Changing an antibody Fv against a Prevotellaceae DUF3791 protein

The starting design is an antibody Fv that sits on a largely helical patch of a DUF3791 domain-containing protein from Prevotellaceae. All structures and outcomes here are computed, with every binding verdict resting on a predicted interface rather than a measurement.

Target sequence, possibly one domain of the protein: MSKQVMDRIEYLVLLVAEFAAHNRVSEAKAYRYLNQYGALALCDKHYNVMHTLSVEENIQTLREYCQRRGGNL

Starting design: VH: EVQLQQSGPELEKPGASVKISCMASGYTDTIVSINWVKQSNGKSLEWIGNILEYIDLTRYNQKFKDKATLTVDKSSSTAYMQLKSLTSEDSAVYYCARMVADPDSGAAMEYWGQGTSVTVSS VL: DIVMTQSPATLSVTPGDRVSLSCRASQSISNYLHWYQQKSHESPRLLIKYATQSGIPSRFSGSGSGSDFTLSINSVEPEDVGVYYCQNSYPGPYTFGSGTKLEIK

Computed backbone of the complex, before any changes:
């Protein structure tokens, strides 16, 4: 597994954990929620932009993305 | 070097619509969003909204969600803002501002257009 | 919406003075605070990112976090005349302060 793939995975894990913390849900619930609305795929696709932005900006983006697709968190 | 060139001044009557353009030229590695800002009376600054171009997500300040419509044409590197149902309260200078991400310093509205004056007469 | 309160509204100084401009947010915004300079008949220009990153030119510096922020100019020059705005980029709508006008006595 390449370093670039490892870095992306580590970043995704970080975002799921931070999303869980910011929304006061378990990491398992955060993972299922983000996956349900395609947000995990979004983070992988746009890693090059998102990892340069603050965690707080990314969490706002993920919340809005999911809400527009029917999410309630 | 990135430059943002806005369309020229607009003089309109109440009730009309206007569409302001903002064309980007030059190169930047990491584009986050294009933002629109209203400046009233040469001083007061208000954020209207933005488009996060990397994920095609549009955000509006609730104050402006029924007034402004933001779009982009990626093929021409041009962003647009349409203001509808114009009133004298819409008379202002409107700026576009490009947010770019820098791996070392983060993201901010680094590049600004020259502004577009909109005047709504009675 | 997060209200950004700037003080003073106008600051009259002599070249060479060290000055400080205040910006207060109505709630904690961490370090999501940016400073802009707007000279007469010009667009705003970004000076300071994330409250404390070094400005260009280097005589501009920022301090603070949470809800209280300061822009400092360690030796004012005549070309620094203009209006200075703070801007919140905390999640939610971006908001600007009302500005501090810097003028030379």
């Amino acid at each position: 597994m390449s370093k670039q793939v490892m870095d992306r995975i580590e970043y995704l894990v970080l975002l799921v954990a931070e999303f869980a913390a910011h929304n006061r849900v378990s990491e398992a619930k955060a993972y299922r929620y983000l996956n349900q609305y395609g947000a995990l795929a979004l983070c992988d696709k746009h890693y090059n932009v998102m990892h340069t932005l603050s965690v707080e900006e990314n969490i706002q983006t993920l919340r809005e993305y999911c809400q527009r697709r029917g999410g309630n968190l | 070097e990135v430059q943002l060139q806005q369309s020229g001044p607009e003089l309109e009557k109440p009730g009309a619509s206007v569409k302001i353009s903002c064309m980007a030229s030059g190169y930047t590695d990491t584009i986050v969003s294009i933002n629109w800002v209203k400046q009233s009376n040469g001083k007061s600054l208000e954020w209207i909204g933005n488009i996060l171009e990397y994920i095609d997500l549009t955000r509006y300040n609730q104050k402006f969600k029924d007034k402004a419509t933001l779009t982009v044409d990626k093929s021409s590197s041009t962003a647009y803002m349409q203001l509808k149902s114009l009133t004298s309260e819409d008379s202002a200078v409107y700026y576009c501002a490009r947010m770019v991400a820098d791996p070392d310093s983060g993201a901010a509205m680094e590049y600004w257009g020259q502004g577009t004056s909109v005047t709504v007469s009675s | 919406d997060i209200v950004m309160t700037q003080s003073p509204a106008t600051l009259s100084v002599t070249p060479g003075d060290r000055v400080s401009l205040s910006c207060r947010a109505s709630q904690s915004i961490s370090n999501y605070l940016h400073w802009y300079q707007q000279k007469s008949h010009e667009s705003p220009r970004l000076l300071i990112k994330y409250a404390t990153q070094s400005g260009i030119p280097s005589r501009f510096s920022g301090s603070g976090s949470g809800s209280d922020f300061t822009l400092s100019i360690n030796s004012v020059e005549p070309e620094d005349v203009g209006v200075y705005y703070c801007q919140n980029s905390y999640p939610g709508p971006y908001t600007f302060g009302s500005g501090t006008k810097l003028e030379i006595k």

Binder residues are marked HC (heavy chain) or LC (light chain), and unmarked residues are the target's. Numbering runs sequentially along each chain, without an antibody numbering scheme.

CDR-H1 lies against Val49 and Leu53, while CDR-H2 stretches from Leu42 and His46 to the helix carrying Gln60, Glu64 and Arg68. CDR-H3 rests on Thr52, and the light chain meets Ser54, Glu56 and Gln60. Each round alters the incumbent, the best design so far, and is judged against it.

The first round is HC p.Tyr54Ile/p.Arg59Asn, both in CDR-H2. HC Tyr54 nestles against His46, Val49 and Met50, with its backbone hydrogen-bonded to His46. HC Arg59 lies along Gln60 and Glu64, hydrogen-bonds to Thr61 and forms a salt bridge with Glu64. The binder bearing these changes is predicted to underperform the incumbent by far. No reliable pose emerges. Losing either the broad ring or the long, charged side chain could be responsible.

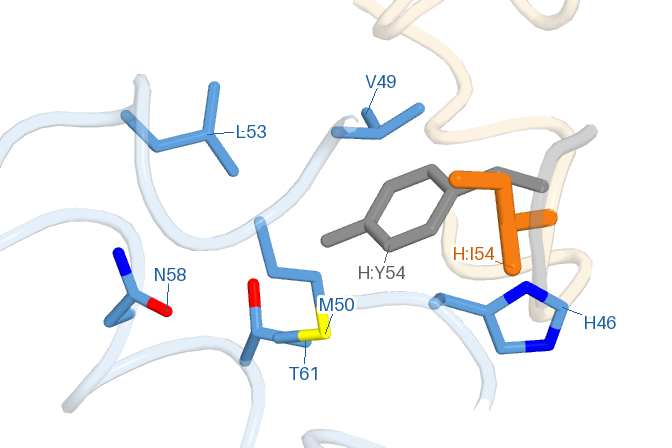
HC p.Tyr54Ile near His46, Val49 and Met50, with the old side chain gray, the new one orange and target residues blue. Each close-up shows one of several predicted models, with close polar atoms joined by dashes; the text goes by what most predictions agree on, which may be fewer bonds.

Next comes HC p.Ile31Ala/p.Tyr54Arg, replacing a CDR-H1 residue that only grazes Val49, along with the same tyrosine. The predicted binding outlook is strongly negative. The complex cannot be modelled with confidence. A charge beside Val49 and Met50 is plausibly unwelcome, though the alanine may contribute.

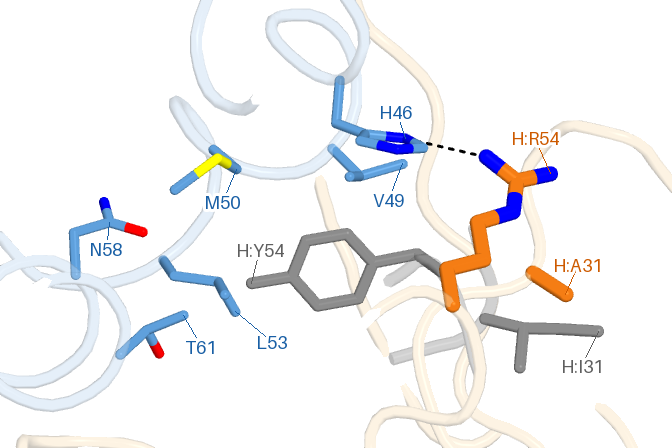
HC p.Ile31Ala/p.Tyr54Arg near His46, Val49 and Met50.

HC p.Pro103Asp replaces a CDR-H3 proline resting on Thr52. For this variant, predicted affinity falls. The aspartate hydrogen-bonds to His51, but the packing on Thr52 goes, as do the backbone hydrogen bonds from HC Thr58 to Arg68 and LC Gly92 to Gln60. Removing proline's rigidity may shift the fit by more than a new bond repays.

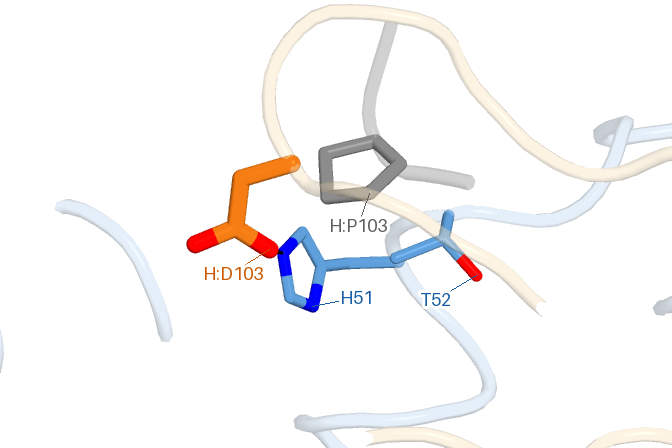
HC p.Pro103Asp beside His51 and Thr52.

HC p.Tyr54Gln puts an amide where the ring meets His46, Val49 and Met50. Should it be adopted, the target is expected to be held far more weakly. The pose is again uncertain. This change stands alone, so it shows that the position matters: a flexible polar side chain probably cannot cover this greasy patch.

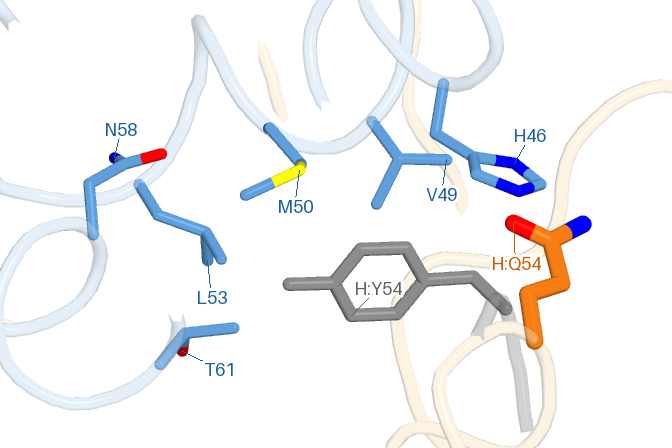
HC p.Tyr54Gln near His46, Val49 and Met50.

HC p.Thr30His/p.Val32Phe enlarges the CDR-H1 residues touching Val49 and Leu53, respectively. This binder is predicted to fall far short of the incumbent. There is no trustworthy pose to inspect, but either ring might crowd a closely fitted loop.

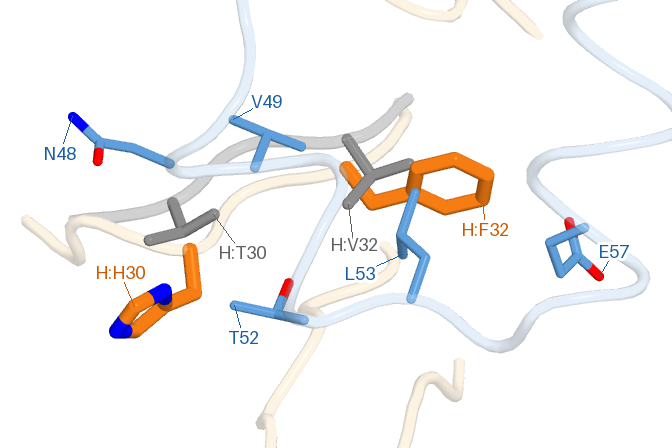
HC p.Thr30His/p.Val32Phe near Val49, Thr52 and Leu53.

HC p.Gly106Arg adds a long side chain where CDR-H3 just brushes Thr52. The computed outlook is neutral. The arginine only skims Thr52, Leu53 and Ser54. HC Ala101 gains contact with Val49, LC Tyr90 with Glu56, and the HC Ala107 backbone bonds to that of Thr52. However, HC Tyr54 and LC Gly92 lose their backbone hydrogen bonds, so gains and losses seem to cancel.

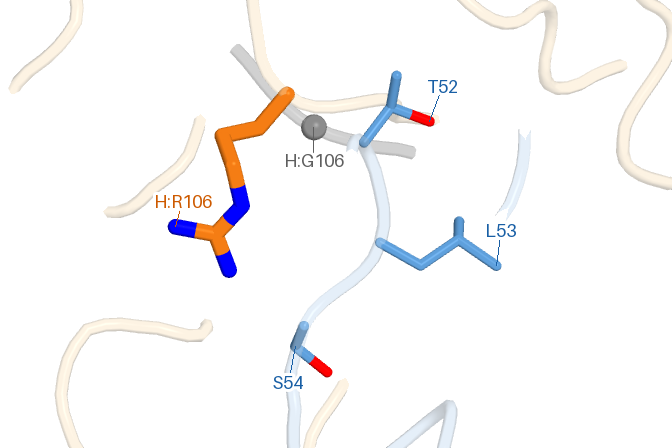
HC p.Gly106Arg beside Thr52, Leu53 and Ser54.

HC p.Ile34Thr alters a CDR-H1 residue with no lasting target contact. Predicted affinity stays about level. The threonine makes no steady contact either, which likely explains the indifference.

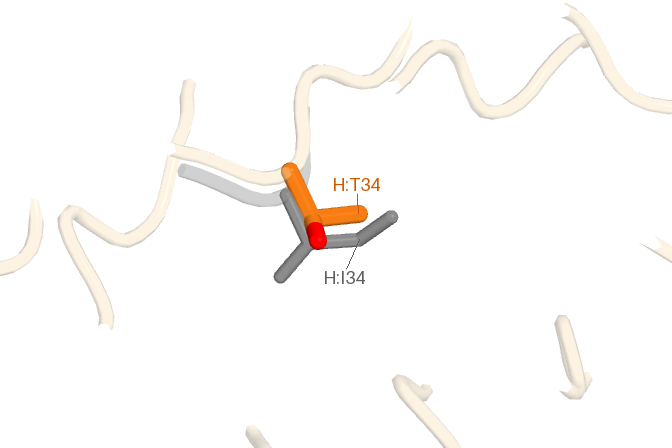
HC p.Ile34Thr, with no target residue close enough to draw.

HC p.Tyr54Trp offers His46, Val49 and Met50 a larger ring. With it, the target is expected to be held about as tightly. Tryptophan covers the same patch and reaches Thr61, but the backbone bond to His46 disappears, along with the HC Ile55 contact with His46 and the LC Gly92 bond to Gln60. Of the replacements tried here, only the aromatic one holds up, suggesting that a broad, flat face is what counts.

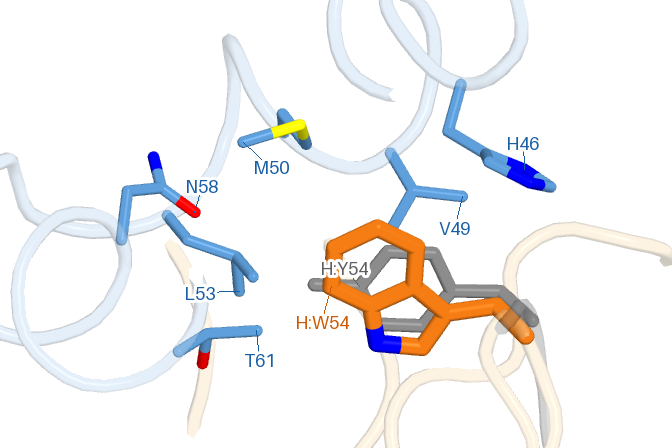
HC p.Tyr54Trp among His46, Val49, Met50 and Thr61.

HC p.Leu57Pro/p.Asp102Asn replaces a CDR-H2 leucine lying against Glu64 and Arg68 and a CDR-H3 aspartate that hardly reaches Thr52. This binder is predicted to do far worse than the incumbent. No dependable pose results. Proline could distort CDR-H2 while giving up leucine's packing, but its effect cannot be separated from the asparagine's.

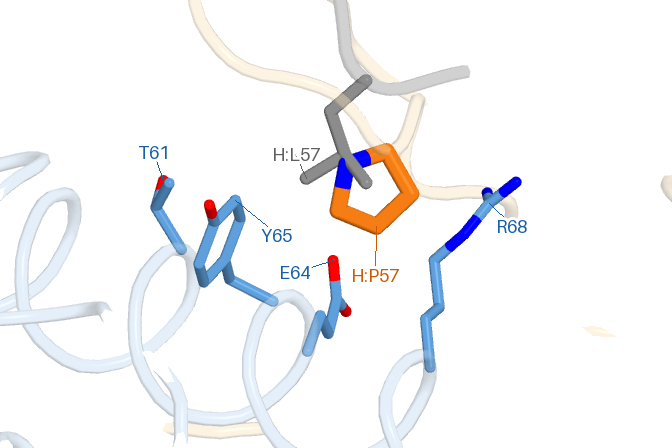
HC p.Leu57Pro near Glu64, Tyr65 and Arg68.

The next round combines HC p.Thr30Ser/LC p.Tyr32Arg. The threonine touches Val49, while the CDR-L1 tyrosine lies over Ser54 and Glu56 and hydrogen-bonds to the latter. The predicted outlook is negative. Serine barely reaches Val49, and arginine forms a hydrogen bond to Ser54 and a salt bridge with Glu57. Those bonds apparently fail to make up for the packing lost at the two positions.

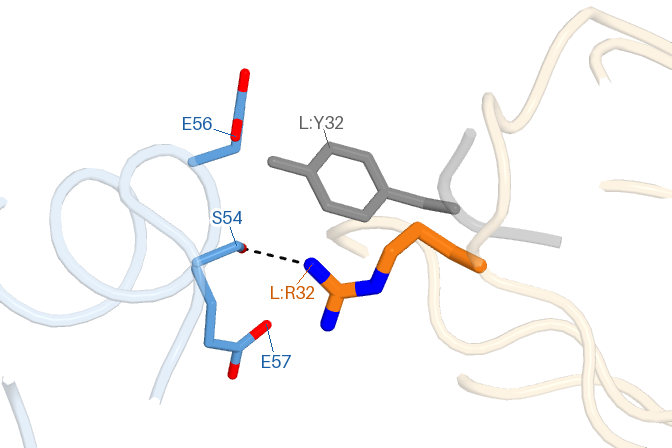
LC p.Tyr32Arg beside Ser54, Glu56 and Glu57.

HC p.Arg59Gln/p.Ala101Thr replaces the arginine spanning Gln60, Thr61 and Glu64 and a CDR-H3 alanine set against Thr52. Predicted affinity falls steeply. The binder has no convincing placement. Glutamine cannot form the salt bridge, and threonine may be too bulky, so either could be the cause.

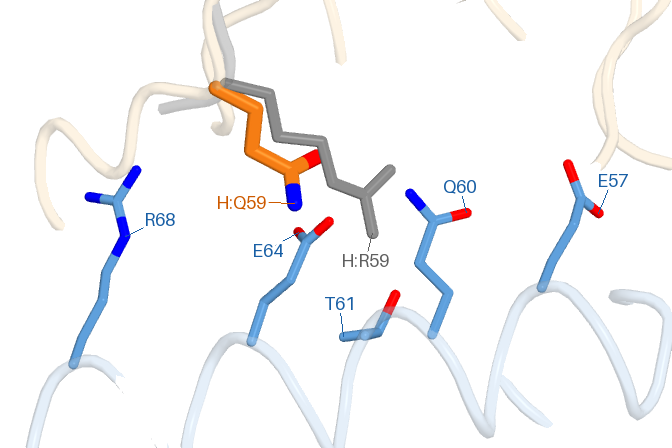
HC p.Arg59Gln near Gln60, Thr61 and Glu64, with the variant laid onto the earlier design's pose.

HC p.Arg59Gly/LC p.Tyr50Asn removes that arginine's side chain and alters a CDR-L2 tyrosine with no steady target contact. The modelled hold on the target becomes far weaker. The pose is unresolved. Every variant lacking HC Arg59 fares badly, which suggests its reach and charge matter, although each carries a second change.

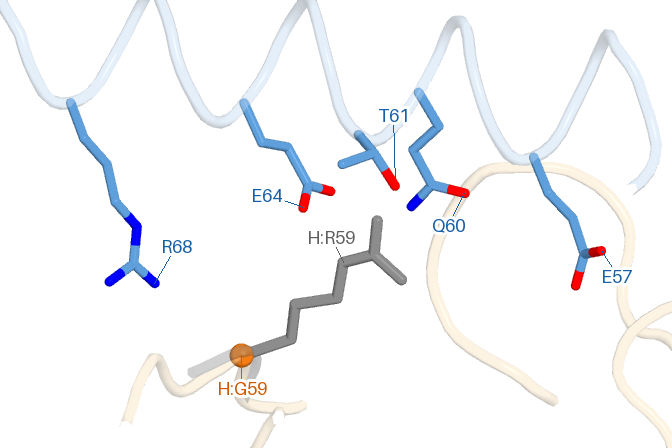
HC p.Arg59Gly near Gln60, Thr61 and Glu64, with the variant laid onto the earlier design's pose.

HC p.Val32Met lengthens the side chain touching Leu53. This binder is predicted to underperform the incumbent. Its pose is unreliable, but together with the phenylalanine variant it suggests that the spot suits a compact residue.

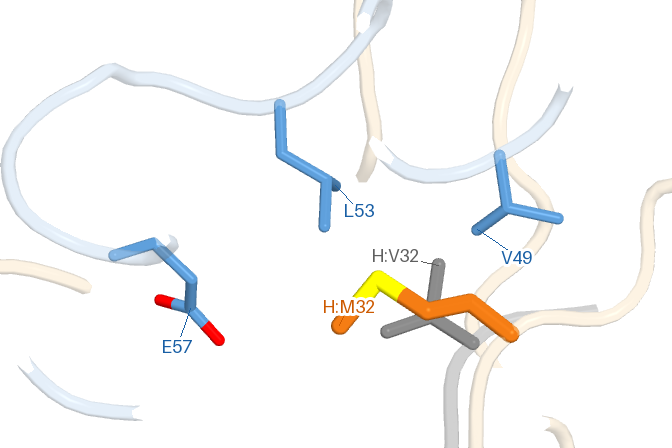
HC p.Val32Met near Val49, Leu53 and Glu57.

HC p.Thr58Gln alters a CDR-H2 residue whose backbone hydrogen-bonds to Arg68. The computed outlook is neutral. The bond survives, as one would expect of a contact that does not use the side chain.

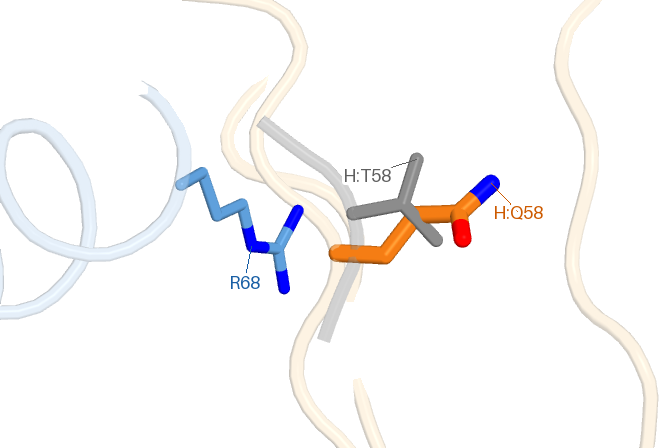
HC p.Thr58Gln beside Arg68.

HC p.Ile31Leu/LC p.Tyr32Arg swaps the isoleucine grazing Val49 and again replaces the tyrosine over Ser54 and Glu56. Predicted affinity falls. Leucine also just grazes Val49, and this time arginine only brushes Ser54 and Glu57. Its earlier salt bridge thus looks undependable, and the missing ring is the likeliest common cause of both declines.

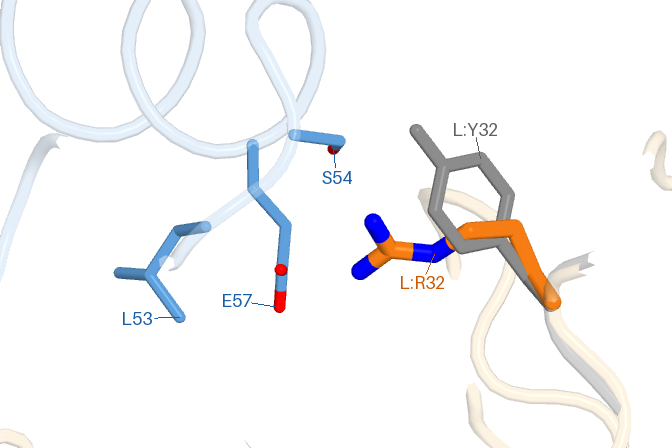
LC p.Tyr32Arg near Leu53, Ser54 and Glu57, with the old binder laid onto the new pose.

LC p.Pro91Arg replaces a CDR-L3 proline resting against Glu56 and Gln60. Should it be adopted, the target is expected to be held far more tightly, so this variant becomes the incumbent. Arginine lies against Glu56, and its neighbors resettle. LC Tyr32 leaves Glu56 and gains Leu53, LC Tyr50 hydrogen-bonds to the Thr52 backbone, and the LC Tyr90 backbone bonds to Ser54. A positive charge suits this acidic stretch, but no salt bridge from the new arginine appears, so freeing the loop from proline may matter as much.

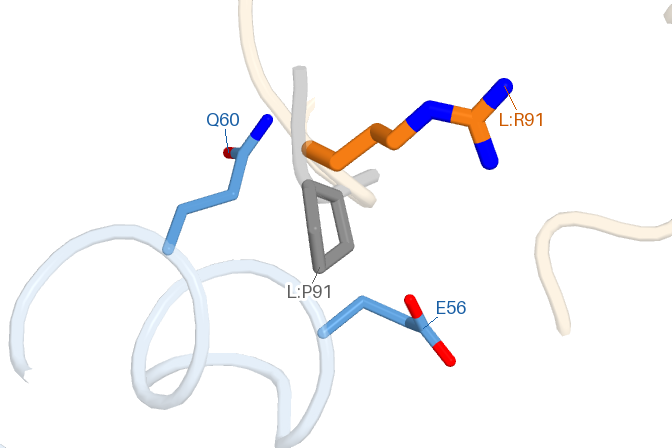
LC p.Pro91Arg beside Glu56 and Gln60, with the old binder laid onto the new pose.

On that background comes LC p.Tyr50Thr/p.Gly92Phe. The tyrosine has its new bond to Thr52, and the CDR-L3 glycine bonds through its backbone to Gln60. This binder is predicted to outperform the incumbent, and both changes are carried forward. Threonine makes no steady contact, while phenylalanine keeps the backbone bond and lies against Glu57 and Gln60. LC Arg91 now forms a salt bridge with Glu56. In exchange, HC Arg59 loses a salt bridge with Glu57 and its bond to Thr61, and LC Tyr90 loses a hydrogen bond to Glu56. The added ring is a plausible source of the gain, but neither change is tested alone.

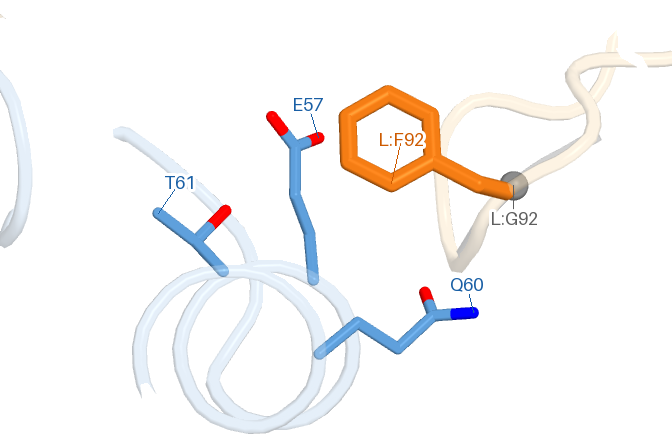
LC p.Gly92Phe beside Glu57, Gln60 and Thr61.

HC p.Gly106Gln/LC p.Tyr94Phe alters the glycine brushing Thr52 and a CDR-L3 tyrosine that touches and hydrogen-bonds to Glu57. The predicted outlook is neutral, and the incumbent stays. Glutamine scarcely reaches Thr52, phenylalanine keeps the packing without the hydrogen bond, and the HC Ala107 backbone bonds to that of Thr52. The hydroxyl may be dispensable, or the new bond may offset its loss.

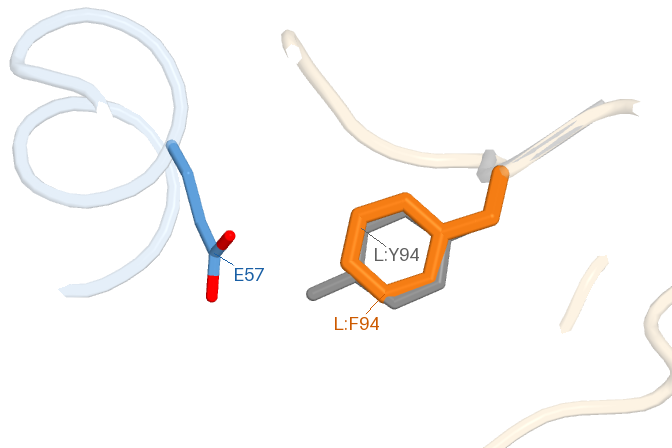
LC p.Tyr94Phe beside Glu57.

The best design overall is LC p.Tyr50Thr/p.Pro91Arg/p.Gly92Phe with the heavy chain unchanged. It has a confidently modelled interface and is predicted to bind far better than the start.

Final design: VH: EVQLQQSGPELEKPGASVKISCMASGYTDTIVSINWVKQSNGKSLEWIGNILEYIDLTRYNQKFKDKATLTVDKSSSTAYMQLKSLTSEDSAVYYCARMVADPDSGAAMEYWGQGTSVTVSS VL: DIVMTQSPATLSVTPGDRVSLSCRASQSISNYLHWYQQKSHESPRLLIKTATQSGIPSRFSGSGSGSDFTLSINSVEPEDVGVYYCQNSYRFPYTFGSGTKLEIK

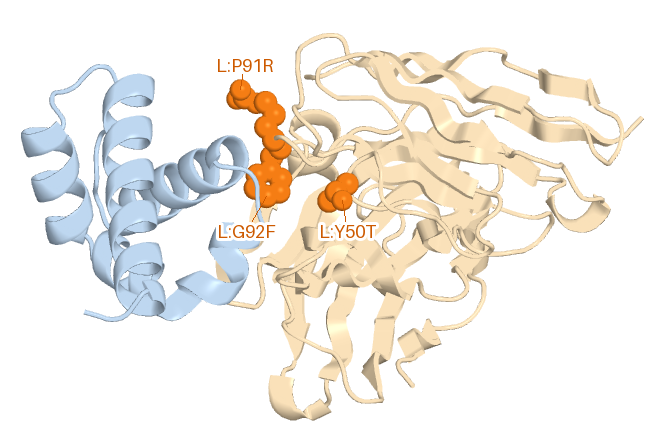
The final complex, with the target pale blue, the binder pale orange and the side chains that differ from the start as orange spheres.

Against this target, the predictions favor an aromatic residue at HC 54 over His46, Val49 and Met50, flanked by the compact HC Thr30 and HC Val32 against Val49 and Leu53. They favor keeping HC Pro103 and, on evidence from paired changes only, HC Leu57 and HC Arg59 along the helix from Gln60 to Arg68 and the LC Tyr32 ring by Ser54. The gains lie in the light chain: arginine at LC 91 facing Glu56, and probably phenylalanine at LC 92 over Glu57 and Gln60. HC 34, HC 58 and HC 106 tolerate the changes tried without predicted benefit. The predictions argue against non-aromatic residues at HC 54, extra bulk at HC 32, and giving up established packing for a new polar bond.